Q: How does a small protein grip a surface that offers mostly short side chains, with charges scattered among them? The site is on 3-dehydroquinate dehydratase from Streptomyces coelicolor, and the design is an 82-residue minibinder.

Target: PRSLANAPIMILNGPNLNLLGQRQPEIYGSDTLADVEALCVKAAAAHGGTVDFRQSNHEGELVDWIHEARLNHCGIVINPAAYSHTSVAILDALNTCDGLPVVEVHISNIHQREPFRHHSYVSQRADGVVAGCGVQGYVFGVERIAALAGAGSARA

Starting binder: DDFDSRPFRYDASDEISDEVKDFLRENKKKIKRVIVFYNEKKNRPTVAVKFKNIYHPIPGDSKKLLKKIKKLFKELGIKVDD

Structure prediction before any mutation:
Amino acid sequence: PRSLANAPIMILNGPNLNLLGQRQPEIYGSDTLADVEALCVKAAAAHGGTVDFRQSNHEGELVDWIHEARLNHCGIVINPAAYSHTSVAILDALNTCDGLPVVEVHISNIHQREPFRHHSYVSQRADGVVAGCGVQGYVFGVERIAALAGAGSARA
Amino acid sequence: DDFDSRPFRYDASDEISDEVKDFLRENKKKIKRVIVFYNEKKNRPTVAVKFKNIYHPIPGDSKKLLKKIKKLFKELGIKVDD
């Protein structure tokens, strides 16, 4: 498998996250997706890594990017947004990524929200789930990928 | 896209390498974002350039080098998130 030293972390953002910072700040805060991207770059760099940061409203595009990560990246941090609760396609794409670390992130605590948000298909594959930690959850996700993608190198 | 296709290599110099200068001049319109931050593990400033969706660090590990690279970004019209 690829390591943090030689492949970027794929960071995927699902629908409507392009509007982060502009809507429902009481739920999501005032940080923009560009702010999140900068936090992720900084977090990865602290571990000698880098990021590939993307957002799409289109389910199929997210699937295609997961396939790209399967071949070229050292791990995935994914905030699937609404597709968490609806997308078997994203779950199945993630399941093709044998051995690739996957961390699921939700800015809000989805377990305090509508019942339909309490279940995530992505969680069935994710190696970890971070929810309700605000945008800091992405930093936690990056750090977890760094540990998982570098664990053999750091201890061997 | 793979990690080995990075446009330049890091070196610990107080001068901007010709490789970095050539890359920036040739690709200035394709550079989507530049972030400057402090790299806690290496205890130094880092300049990261977004090119083809991936952030690539370039050497910025002294106040002199960081100042020089920021000046070059300004000359080339590359906006820096500072």

A: It has to cover nonpolar surface while leaving charged groups a partner or access to water. A target helix presents Ala38, Val41 and Ala45 alongside Glu37 and Lys42, and a neighboring strand runs from Val51 to Arg54. All structures and effects on binding here are computed, and none has been tested by experiment.

Q: What happens with tryptophan in place of the binder's Ile54?

A: Ile54, on the binder's third strand, rests against target Pro8, Thr50 and Asp52. The mutant is predicted to bind far worse. It has no reliable placement on the target, perhaps because the indole is too large for this spot. The starting design remains the incumbent, the best so far and the base for the next change.

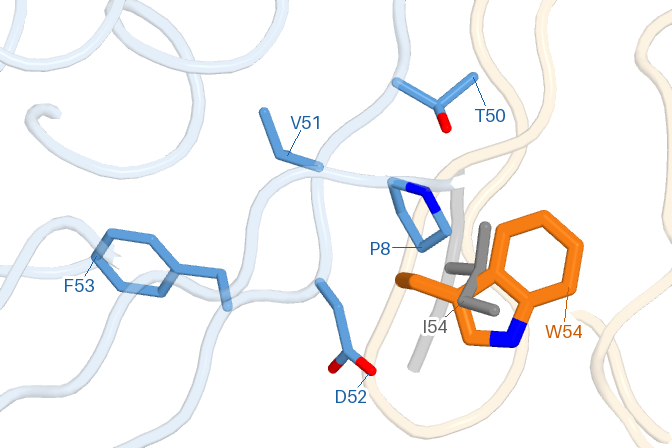
Tryptophan in place of Ile54 near target Pro8, Thr50 and Asp52, with the old side chain gray, the new one orange and target residues blue. Only one of the repeated predictions is pictured each time, with dashes for its possible hydrogen bonds; some don't hold up in repeat predictions, and the text doesn't count them.

Q: And serine in place of Phe3, glycine in place of Lys41 and histidine in place of Asn53?

A: All sit in binder loops. Phe3 touches target residues Ala5 through Pro8 and Thr50, Lys41 meets target Ala46, and Asn53 grazes the target strand. The modelled interaction gets much weaker, so the set is dropped. No dependable complex emerges, and this mutant alone cannot show which change is responsible.

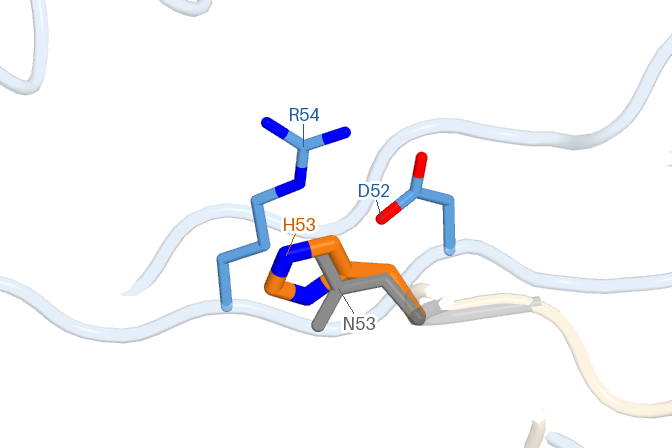
Histidine in place of Asn53, with target Asp52 and Arg54.

Q: What about asparagine in place of Tyr55?

A: This third-strand tyrosine lies against target Glu37 and Val41, hydrogen bonding to Glu37 and, through its backbone, to target Thr50. Predicted binding is about the same, and the incumbent stays. Asparagine keeps the Glu37 bond and Val41 contact and pairs its backbone with target Val51, which suggests the ring is dispensable.

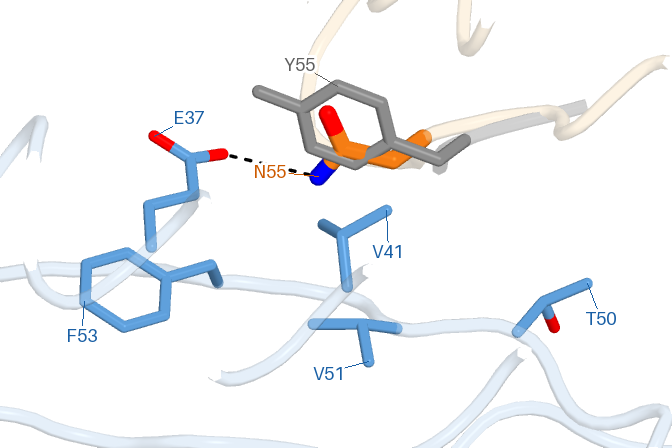
Asparagine in place of Tyr55, with target Glu37, Val41 and Val51.

Q: What does histidine in place of Asn53 do alone?

A: Asn53 only skims the target strand. The mutant is predicted to bind slightly better and becomes the incumbent. His53 makes a backbone-to-backbone hydrogen bond with target Phe53 and leans on target Arg54. That may secure the strand edge, although binder Phe3 loses touch with target Ala5 and Asn6.

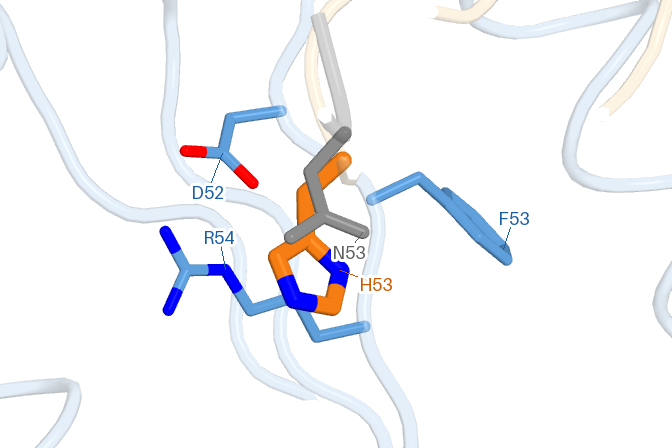
Histidine in place of Asn53, with target Asp52, Phe53 and Arg54.

Q: How about tryptophan in place of Lys41?

A: The loop lysine touches target Ala46. This change is computed to be unfavorable and is not kept. Tryptophan reaches the same alanine, but backbone bonds disappear between binder His53 and target Phe53, and between binder Tyr55 and target Val51. Its bulk may lever the binder away from the target strand.

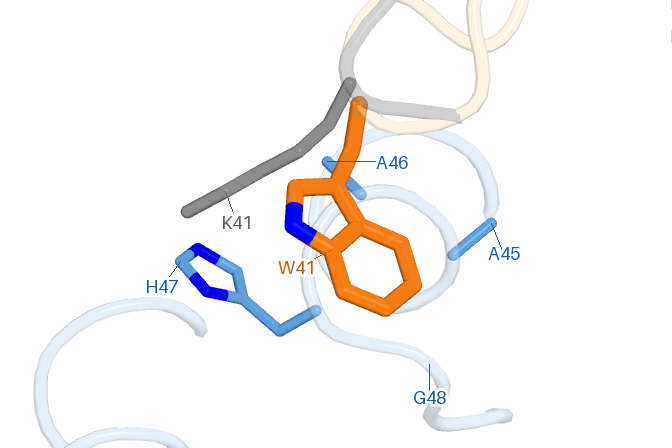
Tryptophan in place of Lys41, with target Ala45, Ala46 and His47.

Q: And leucine in place of Ile35?

A: In the incumbent, this first-strand isoleucine contacts target Ala38. The modelled interaction gets stronger, and leucine is carried forward. It reaches target Val41 as well as Ala38, so branching farther from the backbone seems to fit this nonpolar helix face better.

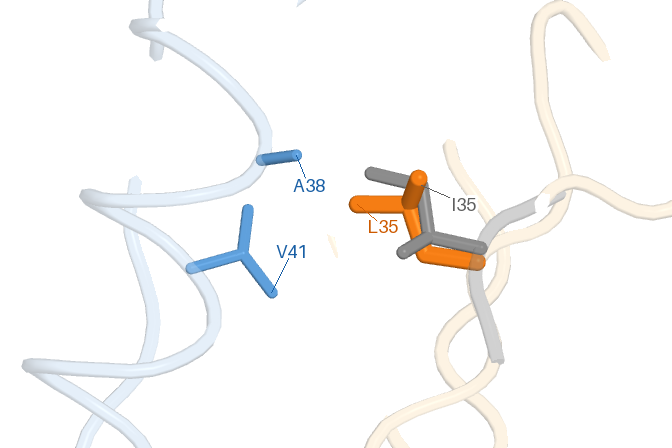
Leucine in place of Ile35, with target Ala38 and Val41.

Q: What comes of alanine in place of Lys50?

A: Lys50, on the second strand, forms a salt bridge with target Glu37. By the model, the mutant is far less likely to bind, so lysine stays. Alanine makes no lasting target contact, and binder Tyr55 loses its backbone bond to target Thr50. Binder Lys32 now pairs with Glu37, but apparently cannot make up for the original bridge.

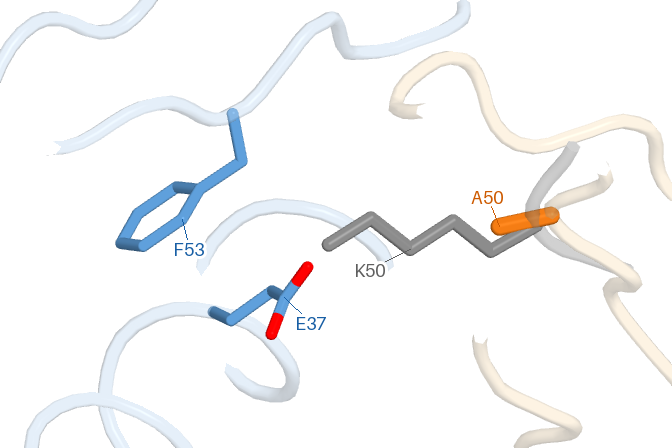
Alanine in place of Lys50, with target Glu37 and Phe53.

Q: Suppose there is glutamate in place of Phe37, aspartate in place of His53 and tyrosine in place of Ile54?

A: Phe37, on the first strand, covers target Val41, Lys42 and Ala45. His53 engages target Phe53 and Arg54, and Ile54 touches target Pro8 and Asp52. The combination is computed to be strongly unfavorable and is discarded. Its position on the target is uncertain. Charge against nonpolar surface and crowding at binder position 54 are both plausible causes.

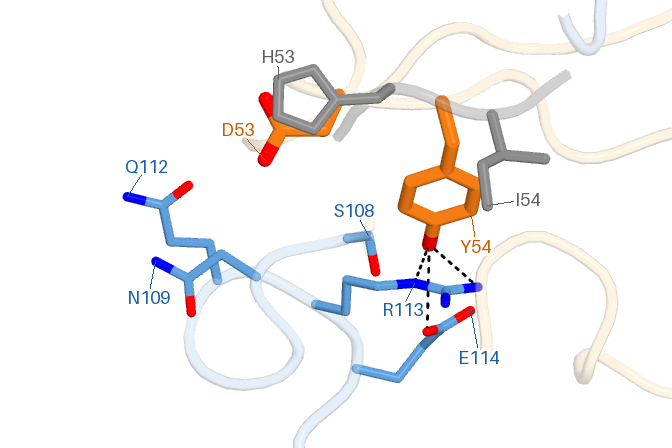
Tyrosine in place of Ile54 and aspartate in place of His53, with the old binder overlaid on the new pose near target Gln112, Arg113 and Glu114.

Q: What about phenylalanine in place of Leu35, methionine in place of Phe37 and isoleucine in place of Tyr55?

A: All three original residues touch target Val41, and Tyr55 also hydrogen bonds to target Glu37, Thr50 and Val51. This mutant is predicted to bind far worse, and the incumbent stands. No trustworthy arrangement is found. Since the replacements are all hydrophobic, shape probably matters here too.

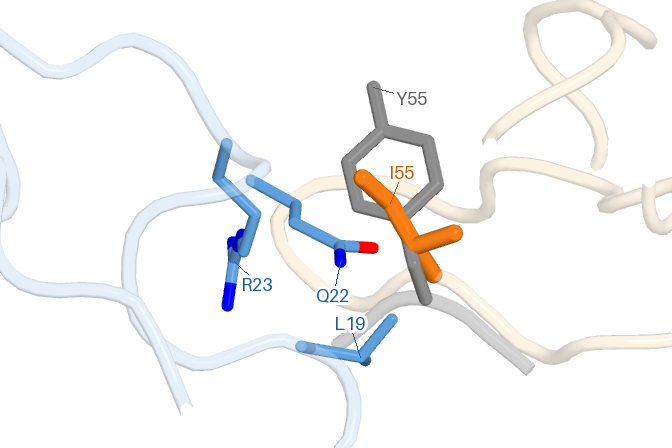
Isoleucine in place of Tyr55, with the old binder overlaid on the new pose near target Leu19, Gln22 and Arg23.

Q: And methionine in place of Lys42, with leucine in place of Ile54?

A: The binder's Lys42 is a loop residue without a regular partner, while Ile54 meets target Pro8 and Asp52. The pair is computed to be favorable, and both are kept. Leucine holds the same partners, and methionine brushes target Ala45 and Gly48. Such similar contacts do not reveal which change helps.

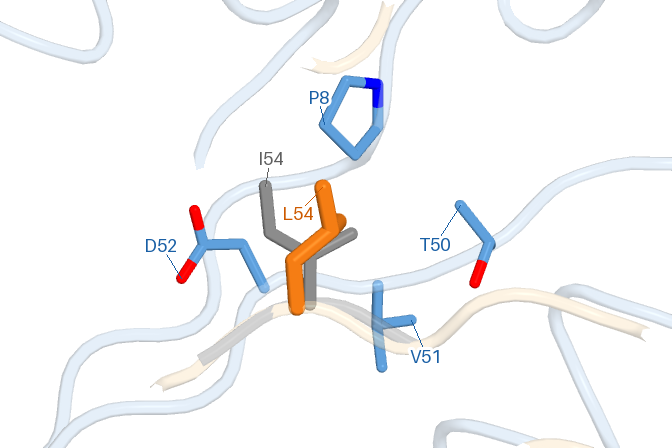
Leucine in place of Ile54, with target Pro8 and Asp52.

Q: What follows from glycine in place of Lys41, valine in place of Phe51 and leucine in place of Pro57?

A: Lys41 touches target Ala46, second-strand Phe51 has no sustained target contact, and third-strand Pro57 just reaches target Thr50. The modelled interaction gets stronger, giving a new incumbent. Leu57 settles against target Ala45 and Thr50, Gly41 grazes Ala46, and binder Val51 stays off the interface. Binder Phe3 and Ser5 pick up target Asn72 and Ala7, respectively. Leucine's reach from helix to loop may help, though its share is not isolated.

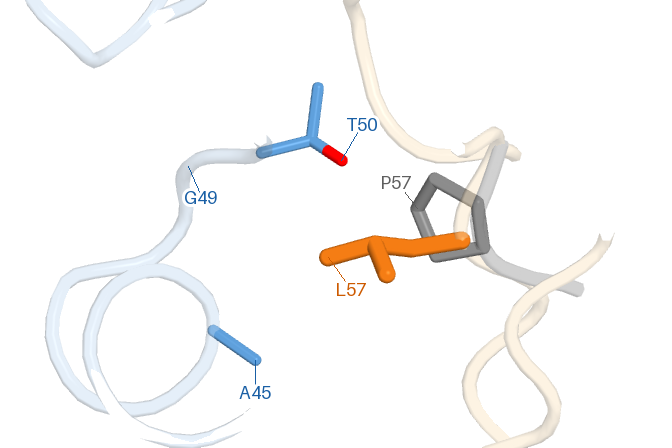
Leucine in place of Pro57, with target Ala45, Gly49 and Thr50.

Q: How about glutamine in place of Phe3, and tyrosine in place of both Asn39 and His53?

A: Phe3 touches target Asn72, first-strand Asn39 bonds to the backbone of target Ala45, and His53 engages target Phe53 and Arg54. Predicted binding hardly moves, and none is adopted. Tyr39 bonds to the backbone of target Lys42 and Ala46, while Tyr53 adds target Trp65. Binder Gln3 and Ser5 come away from the target, so gains and losses may cancel.

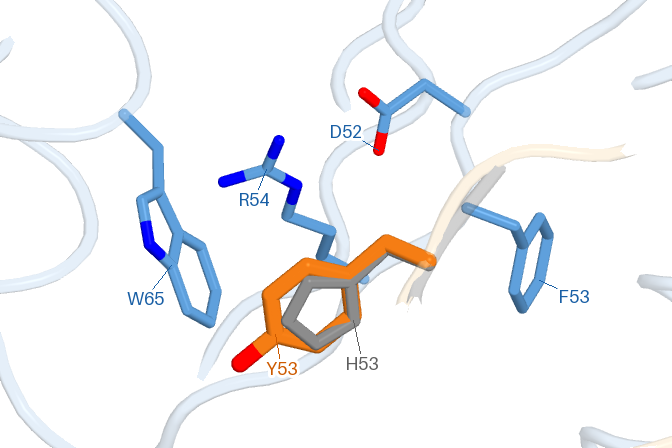
Tyrosine in place of His53, with target Phe53, Arg54 and Trp65.

Q: And histidine in place of Leu57?

A: Leu57 lies against target Ala45 and Thr50. The change is computed to be roughly neutral, so leucine remains. Histidine keeps both partners and hydrogen bonds to Thr50, while binder Ser5 loses target Ala7. The new bond may merely repay the cost of taking a polar ring out of water.

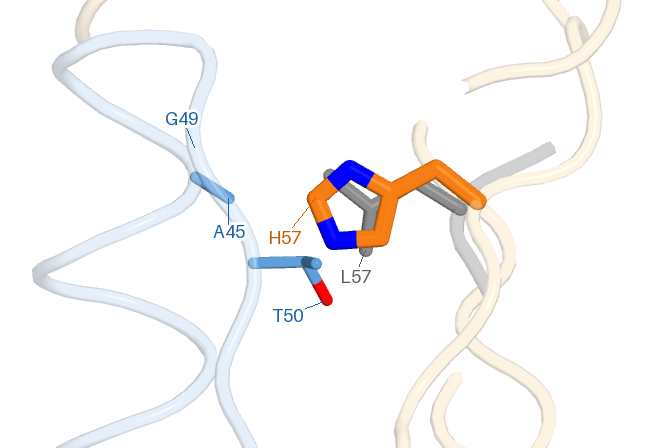
Histidine in place of Leu57, with target Ala45 and Thr50.

Q: What does arginine in place of Phe8 do?

A: Phe8, in the binder's N-terminal loop, has no consistent target partner. The mutant is more likely to bind, by the model, and takes over as incumbent. Arginine has no such partner either, but binder Pro7 now meets target Pro8 and Thr50, and binder Arg9 bonds to the backbone of target Leu4, while binder Ser5 lets go. The benefit may come indirectly, through a repositioned loop.

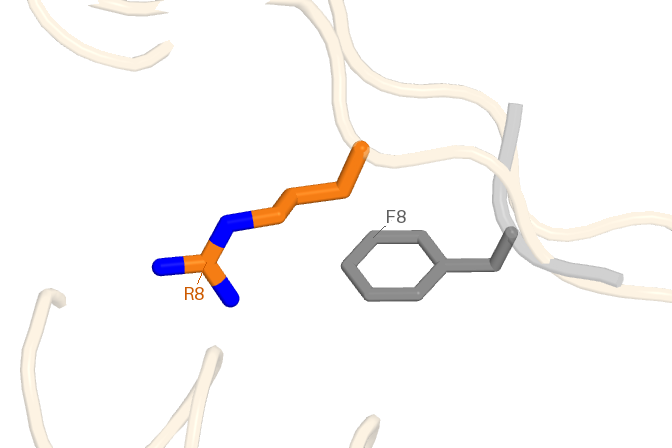
Arginine in place of Phe8, with the old binder overlaid on the new pose and no target residue near enough to draw.

Q: What about lysine in place of Ser5 and isoleucine in place of Arg9?

A: In that same loop, Ser5 now lacks a stable contact, while Arg9 hydrogen bonds to the target backbone at Leu4, Ala5 and Gly48. The mutant is predicted to bind better, and both changes carry forward. Ile9 rests on target Gly49, and Lys5 stays free. With hydrogen bonds lost, the contacts do not readily explain the gain.

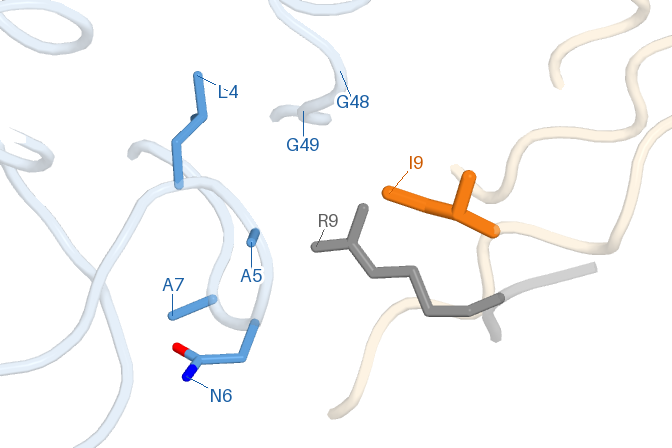
Isoleucine in place of Arg9, with target Leu4, Ala5, Gly48 and Gly49.

Q: And histidine in place of Met42, tryptophan in place of Tyr55 and asparagine in place of His56?

A: Met42 skims target Ala45 through Gly48, Tyr55 engages target Glu37, Val41, Thr50 and Val51, and His56 brushes Thr50. The modelled interaction is essentially unchanged, as is the incumbent. Trp55 preserves tyrosine's bonds and adds packing against Val51, and Asn56 still brushes Thr50. Binder His42, Ile9 and Asp11 reach the target's C-terminal tail, which may be too mobile to contribute much.

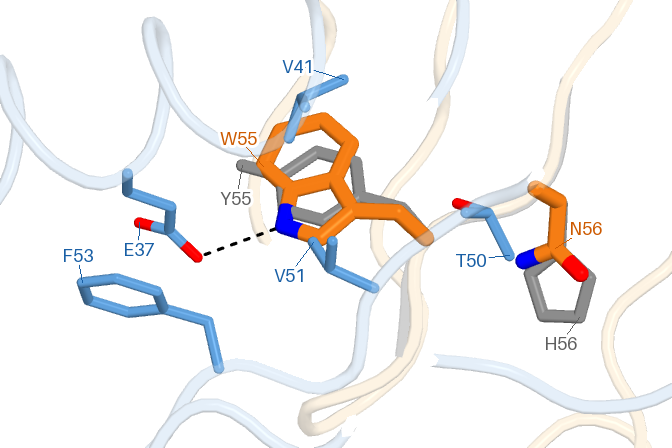
Tryptophan in place of Tyr55 and asparagine in place of His56, with target Glu37, Val41, Thr50 and Val51.

Q: What does glutamate in place of Phe37 do by itself?

A: The ring covers target Val41, Lys42 and Ala45. The mutant is far less likely to bind, by the model, and is set aside. No convincing complex forms, probably because a carboxylate is costly to bury against valine and alanine, even with a lysine nearby.

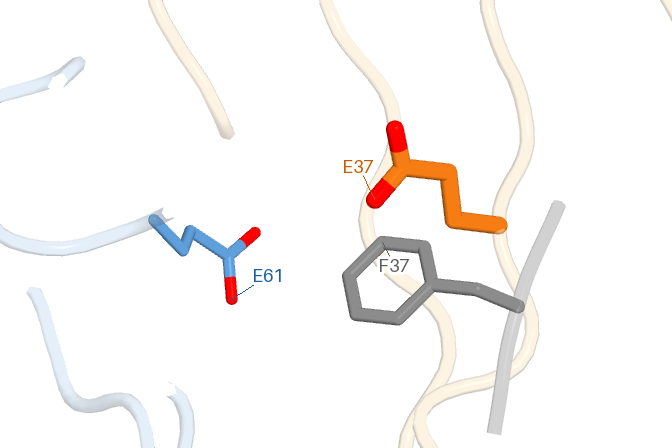
Glutamate in place of Phe37, with the old binder overlaid on the new pose near target Glu61.

Q: How about glutamine in place of Pro7 and valine in place of Ala48?

A: Pro7 sits against target Pro8 and Thr50, and second-strand Ala48 lightly touches target Val41. The modelled interaction gets much weaker, so neither is kept. Gln7 leaves the target, and Val48 presses on Val41. Despite some gains elsewhere, binder Ile9 loses target Gly49, binder Leu57 loses target Ala45, and binder Tyr55 loses its bond to Thr50. A looser loop or a wedging valine could be responsible.

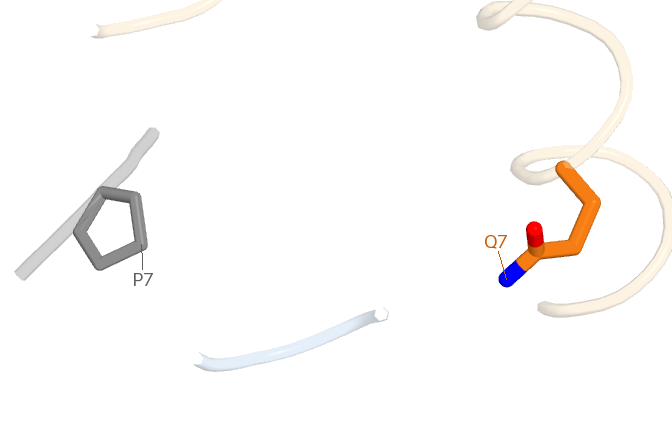
Glutamine in place of Pro7, with the old binder overlaid on the new pose and no target residue within drawing range.

Q: Which design comes out best overall?

A: The current incumbent, which is predicted to bind far better than the start and has a confidently modelled interface. It carries Lys5, Arg8, Ile9, Leu35, Gly41, Met42, Val51, His53, Leu54 and Leu57.

Final binder: DDFDKRPRIYDASDEISDEVKDFLRENKKKIKRVLVFYNEGMNRPTVAVKVKHLYHLIPGDSKKLLKKIKKLFKELGIKVDD

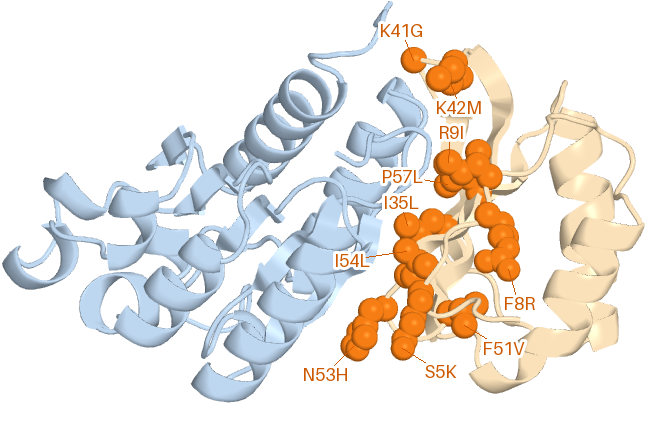
The whole final complex, with the target pale blue, the binder pale orange and side chains that differ from the start as orange spheres.

Q: So what does this target want from a binder?

A: The predictions favor well-fitted hydrophobic cover for the target helix, with binder Leu35, Phe37 and Leu57 over target Ala38, Val41 and Ala45, though histidine also serves at 57. They favor positive charge facing target Glu37, supplied by binder Lys50 alongside Arg33. Binder Asn39 adds a hydrogen bond to the helix backbone.

Along the target strand, they favor backbone pairing from binder positions 53 and 55, with a medium aliphatic side chain such as leucine between them. Position 55 tolerates different sizes, and each tolerated residue hydrogen bonds to target Glu37. Binder Pro7 and Ile9 provide nonpolar contact with the target's loops.

The predictions argue against glutamate at binder position 37, tryptophan at 41 or 54, and losing the lysine at 50, and more tentatively against glutamine at 7 together with valine at 48. Extra contacts at the rim do not reliably improve predicted binding.